# Interface changes in a minibinder against Sfum_4080

The target is the bacterial UPF0235 protein Sfum_4080. Its site comprises a helix near the C terminus, the loop leading into it, and the end of a neighbouring helix with the adjoining loop.

Target sequence: MGLMKSGSFLRAGEGGTLLDVYLQPRASKNEWAGMHQGCLKIRLTAPPVEGEANKECVKFLAGAFGVSRSDVEIIRGHKSRRKTILIRNSTPEILRAVLLETGVL

Starting minibinder, 79 residues: MTPQERRDRRRAEAYRELVEAFAREFAETRNPHIQANIIHLLERRLGYAERSPYPDLQRLALRIREVLRRMAERLRAEQ

Every statement about binding rests on prediction, with structures and outcomes alike computed rather than measured. The binder meets the target through helices 1 and 2. Each design modifies the template, meaning the best design so far. Residues belong to the binder unless marked as the target's.

## Helix 1 and the facing target helix

The first design combines A14Y, beside target E101, with F22M, where the ring rests on target I94, A97 and V98. It is much less likely to bind, by the model. No reliable complex emerges; crowding at position 14 or loss of aromatic packing could be responsible.

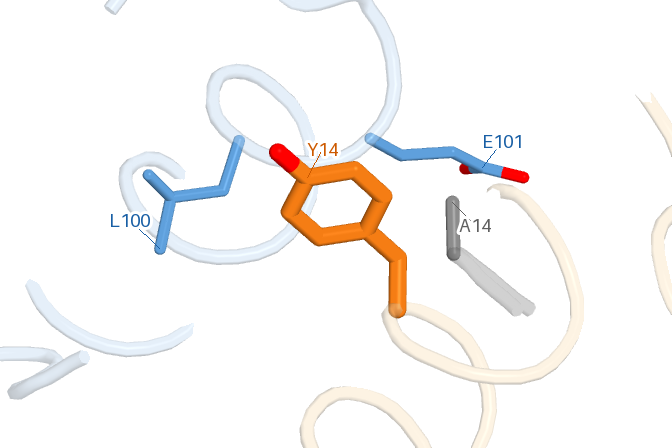
A14Y is shown with the old side chain in gray, the new one in orange, and target L100 and E101 in blue. The close-ups each come from a single predicted structure, whose polar contacts are dashed; the text goes by what most predictions agree on, which may be fewer bonds.

L18K replaces a leucine lying against target A97 and E101, and H33N a histidine touching target N89. The result is a large predicted loss. The binder's placement is uncertain, but lysine may suit this partly nonpolar surface poorly.

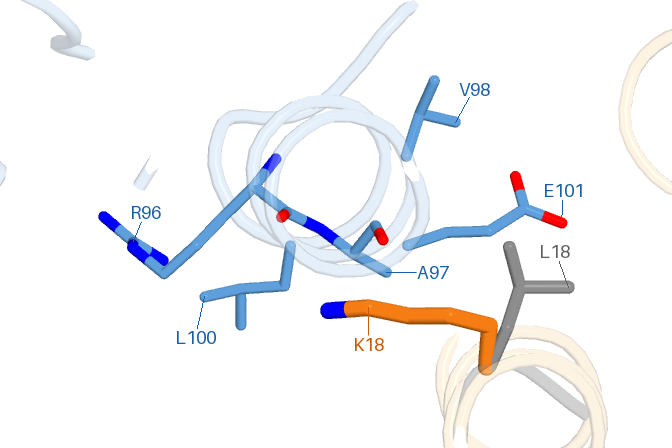
L18K is overlaid on the earlier pose, near target A97 and E101.

A21V enlarges a residue that grazes target A97, while L75I lies off the interface in helix 3. The design is predicted to bind better and becomes the template. V21 now sits against target A97, suggesting that its extra methyl groups fill a gap, although L75I may contribute.

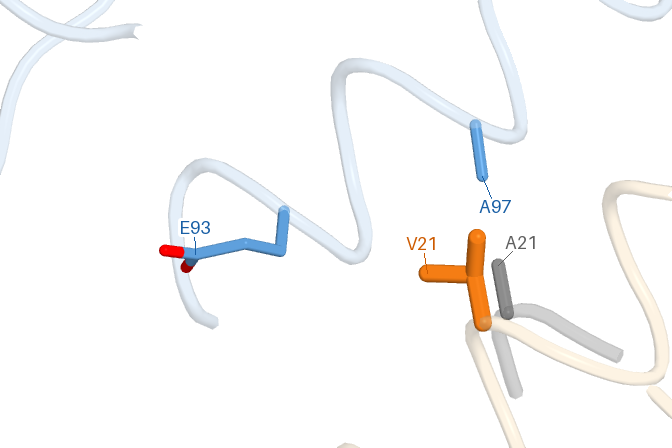
A21V is shown with target E93 and A97.

V21M alters that contact with target A97, alongside E25Y and R44F, which replace hydrogen-bond partners of target T91 and the target G63 backbone, respectively. The combination is computed to be highly unfavorable. M21 only skims target A97, Y25 retains packing without the hydrogen bond, and F44 makes no lasting contact. N37 also loses its bond to target N89, so weaker polar anchoring is a plausible cause.

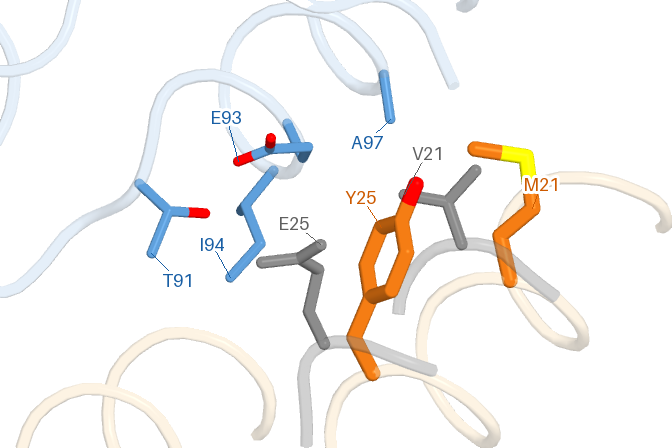
E25Y and V21M appear with target T91, E93, I94 and A97.

## The target loops and polar rim

A14E changes the alanine against target E101, N37R the asparagine bonded to the target N89 backbone, and L46K a noncontacting residue. Together they are expected to reduce affinity. R37 gains a salt bridge to target D71 and bonds to the backbone of target R88 and N89, but H40 and R44 lose their contacts. E14 hardly reaches target E101, perhaps because like charges repel.

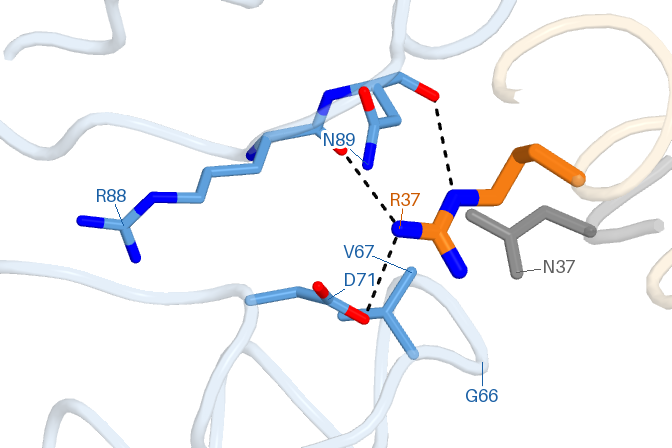
N37R is drawn with target V67, D71, R88 and N89.

H33L and H40Q replace histidines touching target N89 and G66, respectively, while R45N removes the arginine paired with target E101. This design is predicted to bind far worse. It has no dependable pose, though the short, neutral asparagine cannot reproduce the salt bridge, a likely cost.

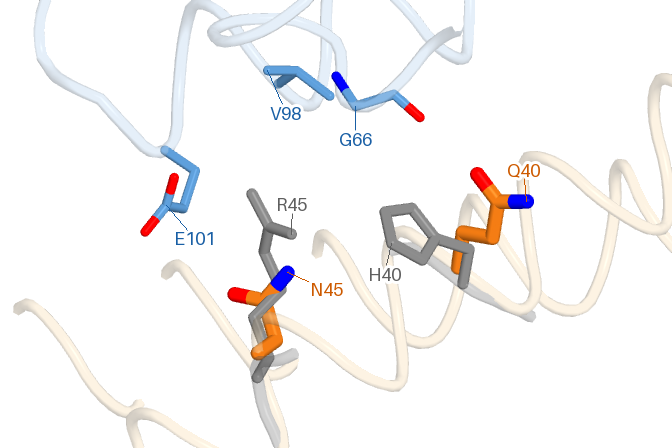
R45N and H40Q appear with target G66, V98 and E101.

A14E, beside target E101, is next combined with E25Q and R44I, at the hydrogen bonds to target T91 and G63. A large predicted loss follows. Q25 keeps its bond and E14 still touches target E101, but I44 disengages and L18 leaves target A97. Repulsion at E14 may contribute, although these modest shifts do not fully explain the loss.

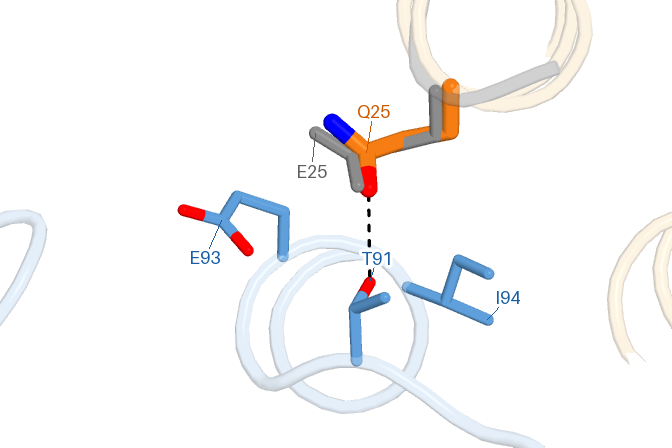
E25Q is shown with target T91, E93 and I94.

F22H and E25K change two residues resting on target I94, the second also bonded to target T91. The pair is expected to reduce affinity sharply. Both still touch target I94, and R11 gains a salt bridge to target E101, but the bond to target T91 disappears. That loss, or a more polar ring on a hydrophobic patch, may outweigh the additions.

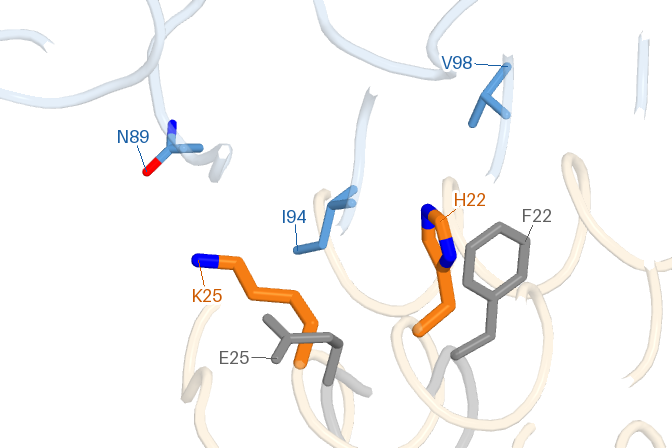
E25K and F22H appear with target N89, I94 and V98, the old binder overlaid on the new pose.

N37H replaces the partner of the target N89 backbone, accompanied by G47R and L60A at noncontacting positions. The design is more likely to bind, by the model, and all three changes enter the template. H37 hydrogen-bonds to target S90 and the target F65 backbone and lies against target V67, while I34 gains contact with target T91. Bridging the two target segments probably helps, though N37H is not tested alone.

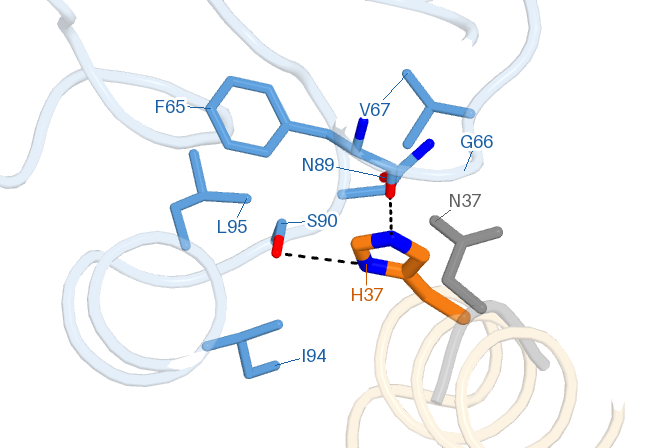
N37H is drawn with target F65, V67, N89 and S90.

## The hydrophobic centre and its flanks

F22P removes the ring on target I94, R24Y alters a noncontacting residue, and R44G removes the side chain bonded to target G63. The set is computed to be strongly unfavorable. No bound arrangement is predicted with confidence, possibly because proline and glycine both destabilize helices.

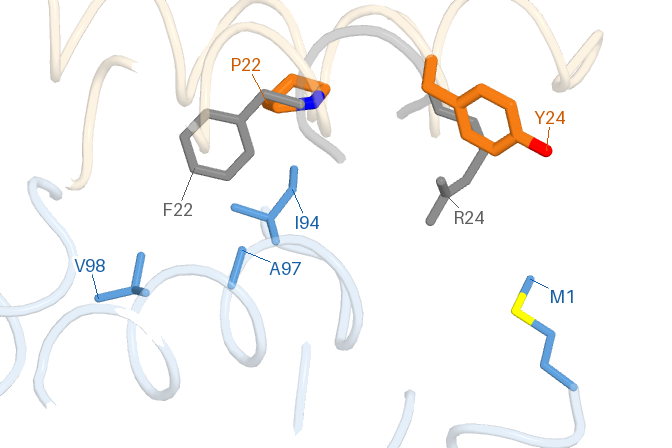
F22P and R24Y appear with target M1, I94, A97 and V98.

L18V shortens the side chain on target A97 and E101, E25K reverses the charge beside target T91, and H37E replaces the bridge between target F65 and S90. Binding is predicted to be much worse. Without a trustworthy pose the cause is unclear, though both polar anchors may be disrupted.

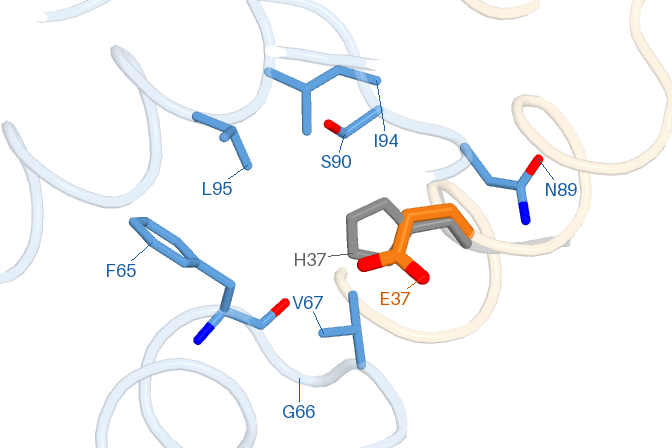
H37E is shown with target F65, V67 and S90.

D8E and Q35R alter residues without stable target contacts, and R44Q replaces the arginine bonded to the target G63 backbone. The outcome is a predicted gain, and this design becomes the template. None of the new side chains holds a contact with the target, so contacts do not explain the improvement. The R44 hydrogen bond appears dispensable.

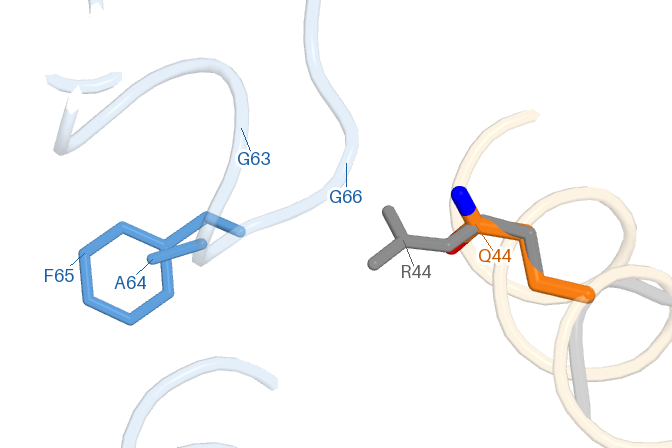
R44Q is drawn with target G63, A64, F65 and G66.

L18W enlarges the residue on target A97 and E101, while H37D replaces the histidine linking target F65, V67 and S90. By the model, this design is far less likely to bind. Its pose is unresolved; tryptophan may be too bulky, and aspartate may be costly to bury near backbone carbonyls.

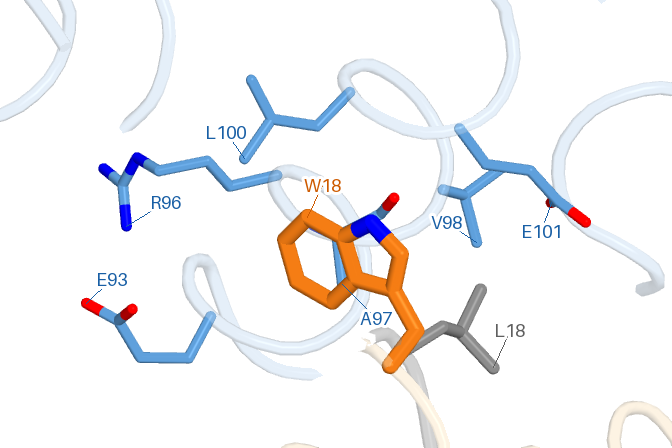
L18W is overlaid on the earlier pose, near target A97, V98 and E101.

F22L and E25R change the residues on target I94 and T91, respectively, and L41Y enlarges a leucine that brushes target F65, G66, I94 and V98. These changes are expected to reduce affinity greatly. No convincing complex results, and crowding by tyrosine, reduced packing or a lost hydrogen bond could each contribute.

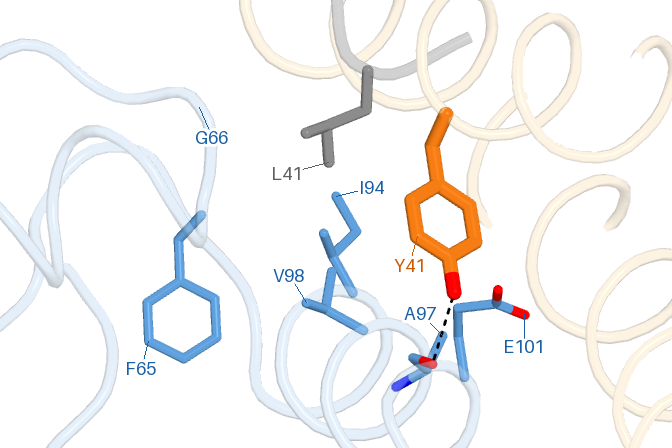
L41Y appears with target F65, G66, I94 and V98.

## Target E101 and the loops across the site

L18Y changes the leucine on target A97 and E101, I34A trims the contact with target N89 and T91, and R45M removes the charge paired with target E101. The predicted loss is large. The binder cannot be placed reliably, perhaps because added bulk coincides with the loss of packing and charge pairing.

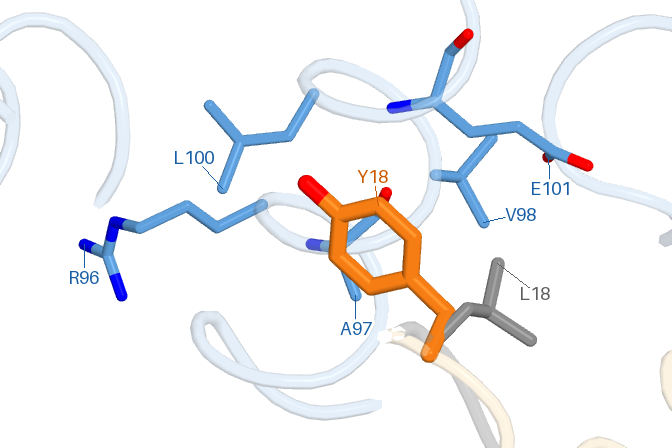
L18Y is overlaid on the earlier pose, near target A97 and E101.

V21A shortens the valine on target E93 and A97, H37A removes the ring bridging target F65 and S90, and H40F replaces the histidine on target G66. The design is predicted to bind much worse. F40 preserves its contact, but both alanines scarcely reach the target and I34 leaves target T91, suggesting an underfilled interface.

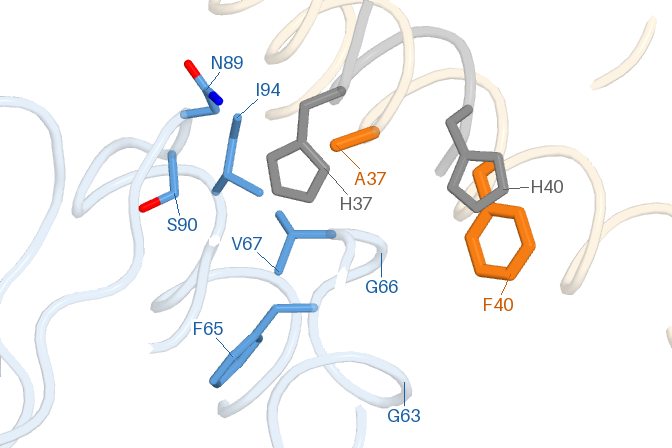
H37A and H40F appear with target F65, G66, V67 and S90.

L18I reshapes the residue on target A97 and E101, and R45H replaces the salt-bridge partner of the latter. The pair is computed to be very unfavorable. H45 only grazes target E101, A14 loses it, and both I18 and V21 come away from target A97. Losing the salt bridge may loosen this end of the interface, and altered branching could add to that.

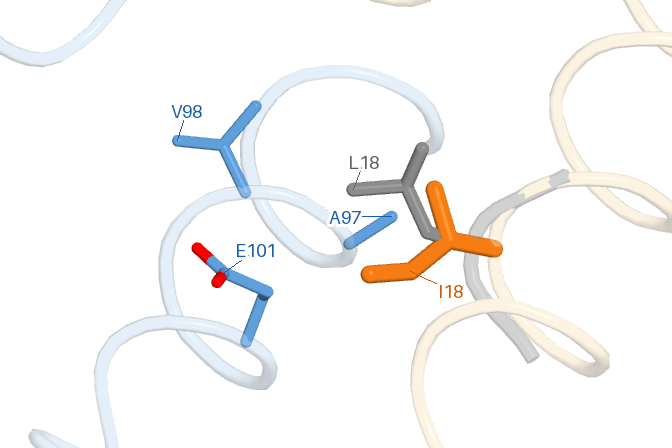
L18I is shown with target A97, V98 and E101.

L18V, again at target A97 and E101, is paired with H37L at the bridge between target F65 and S90. Predicted binding is essentially unchanged, and the template is retained. V18 keeps both contacts, while L37 lies against target V67 and S90 without hydrogen bonds. Nonpolar packing may therefore substitute for those bonds, and valine seems tolerated at position 18 in this context.

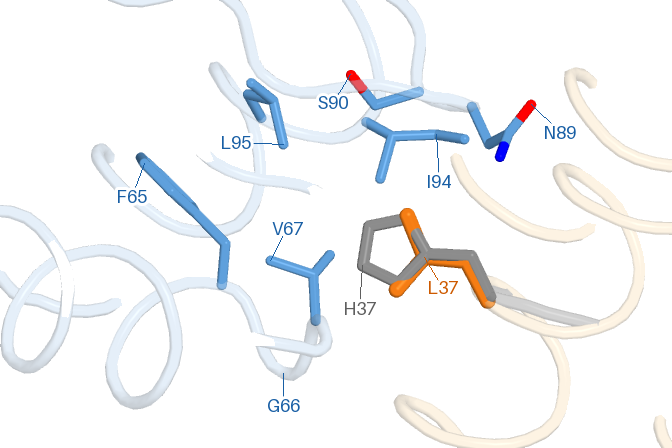
H37L is drawn with target F65, V67 and S90.

H33Q changes the histidine on target N89, and R45M the arginine paired with target E101. The model makes this design much less likely to bind. Q33 gains a hydrogen bond to target N89, but the binder shifts: R11 and Y15 form polar contacts with target E101, A14 and L18 leave it, and V21 leaves target A97. R45 probably helps hold the original alignment.

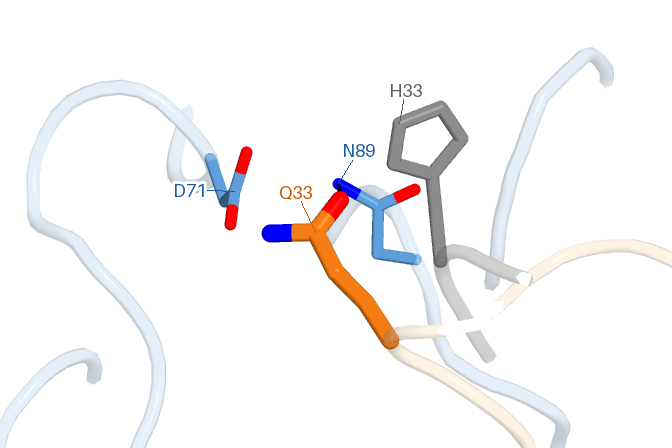
H33Q is shown with target D71 and N89.

## The interface as a whole

The best design carries D8E, A21V, Q35R, N37H, R44Q, G47R, L60A and L75I, and is predicted to bind far better than the start.

Final sequence: MTPQERRERRRAEAYRELVEVFAREFAETRNPHIRAHIIHLLEQRLRYAERSPYPDLQRAALRIREVLRRMAERIRAEQ

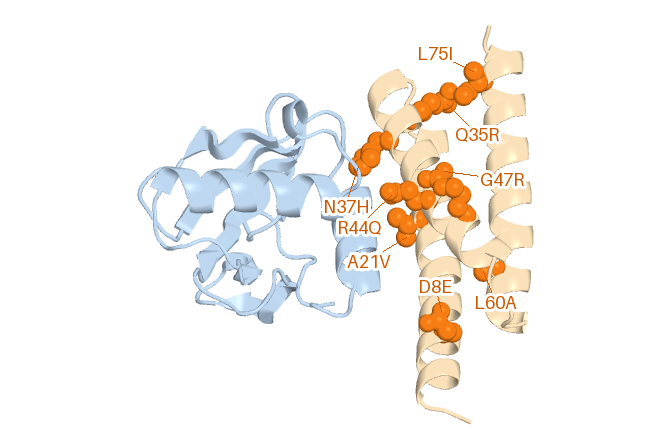
The final complex shows the target in pale blue and the binder in pale orange, with side chains that differ from the start as orange spheres.

Because changes always come in groups, preferences at single positions are inferences. The predictions favor a nonpolar face against target I94 and A97, formed by a modest aliphatic residue at position 18 (leucine, or possibly valine), V21, F22 and I38. At the target loops, they favor retaining I34 and filling position 37 with a medium-sized, uncharged side chain, either hydrogen-bonding histidine or closely packed leucine. Two polar anchors flank the face: E25 at target T91 and R45 at target E101. Every design replacing either is a large predicted loss, whereas position 44 can do without its hydrogen bond.

The predictions also favor keeping A14 small and avoiding aromatic or charged residues at position 18, replacements for F22, alanine or charged residues at position 37, and proline or glycine within the contacting helices.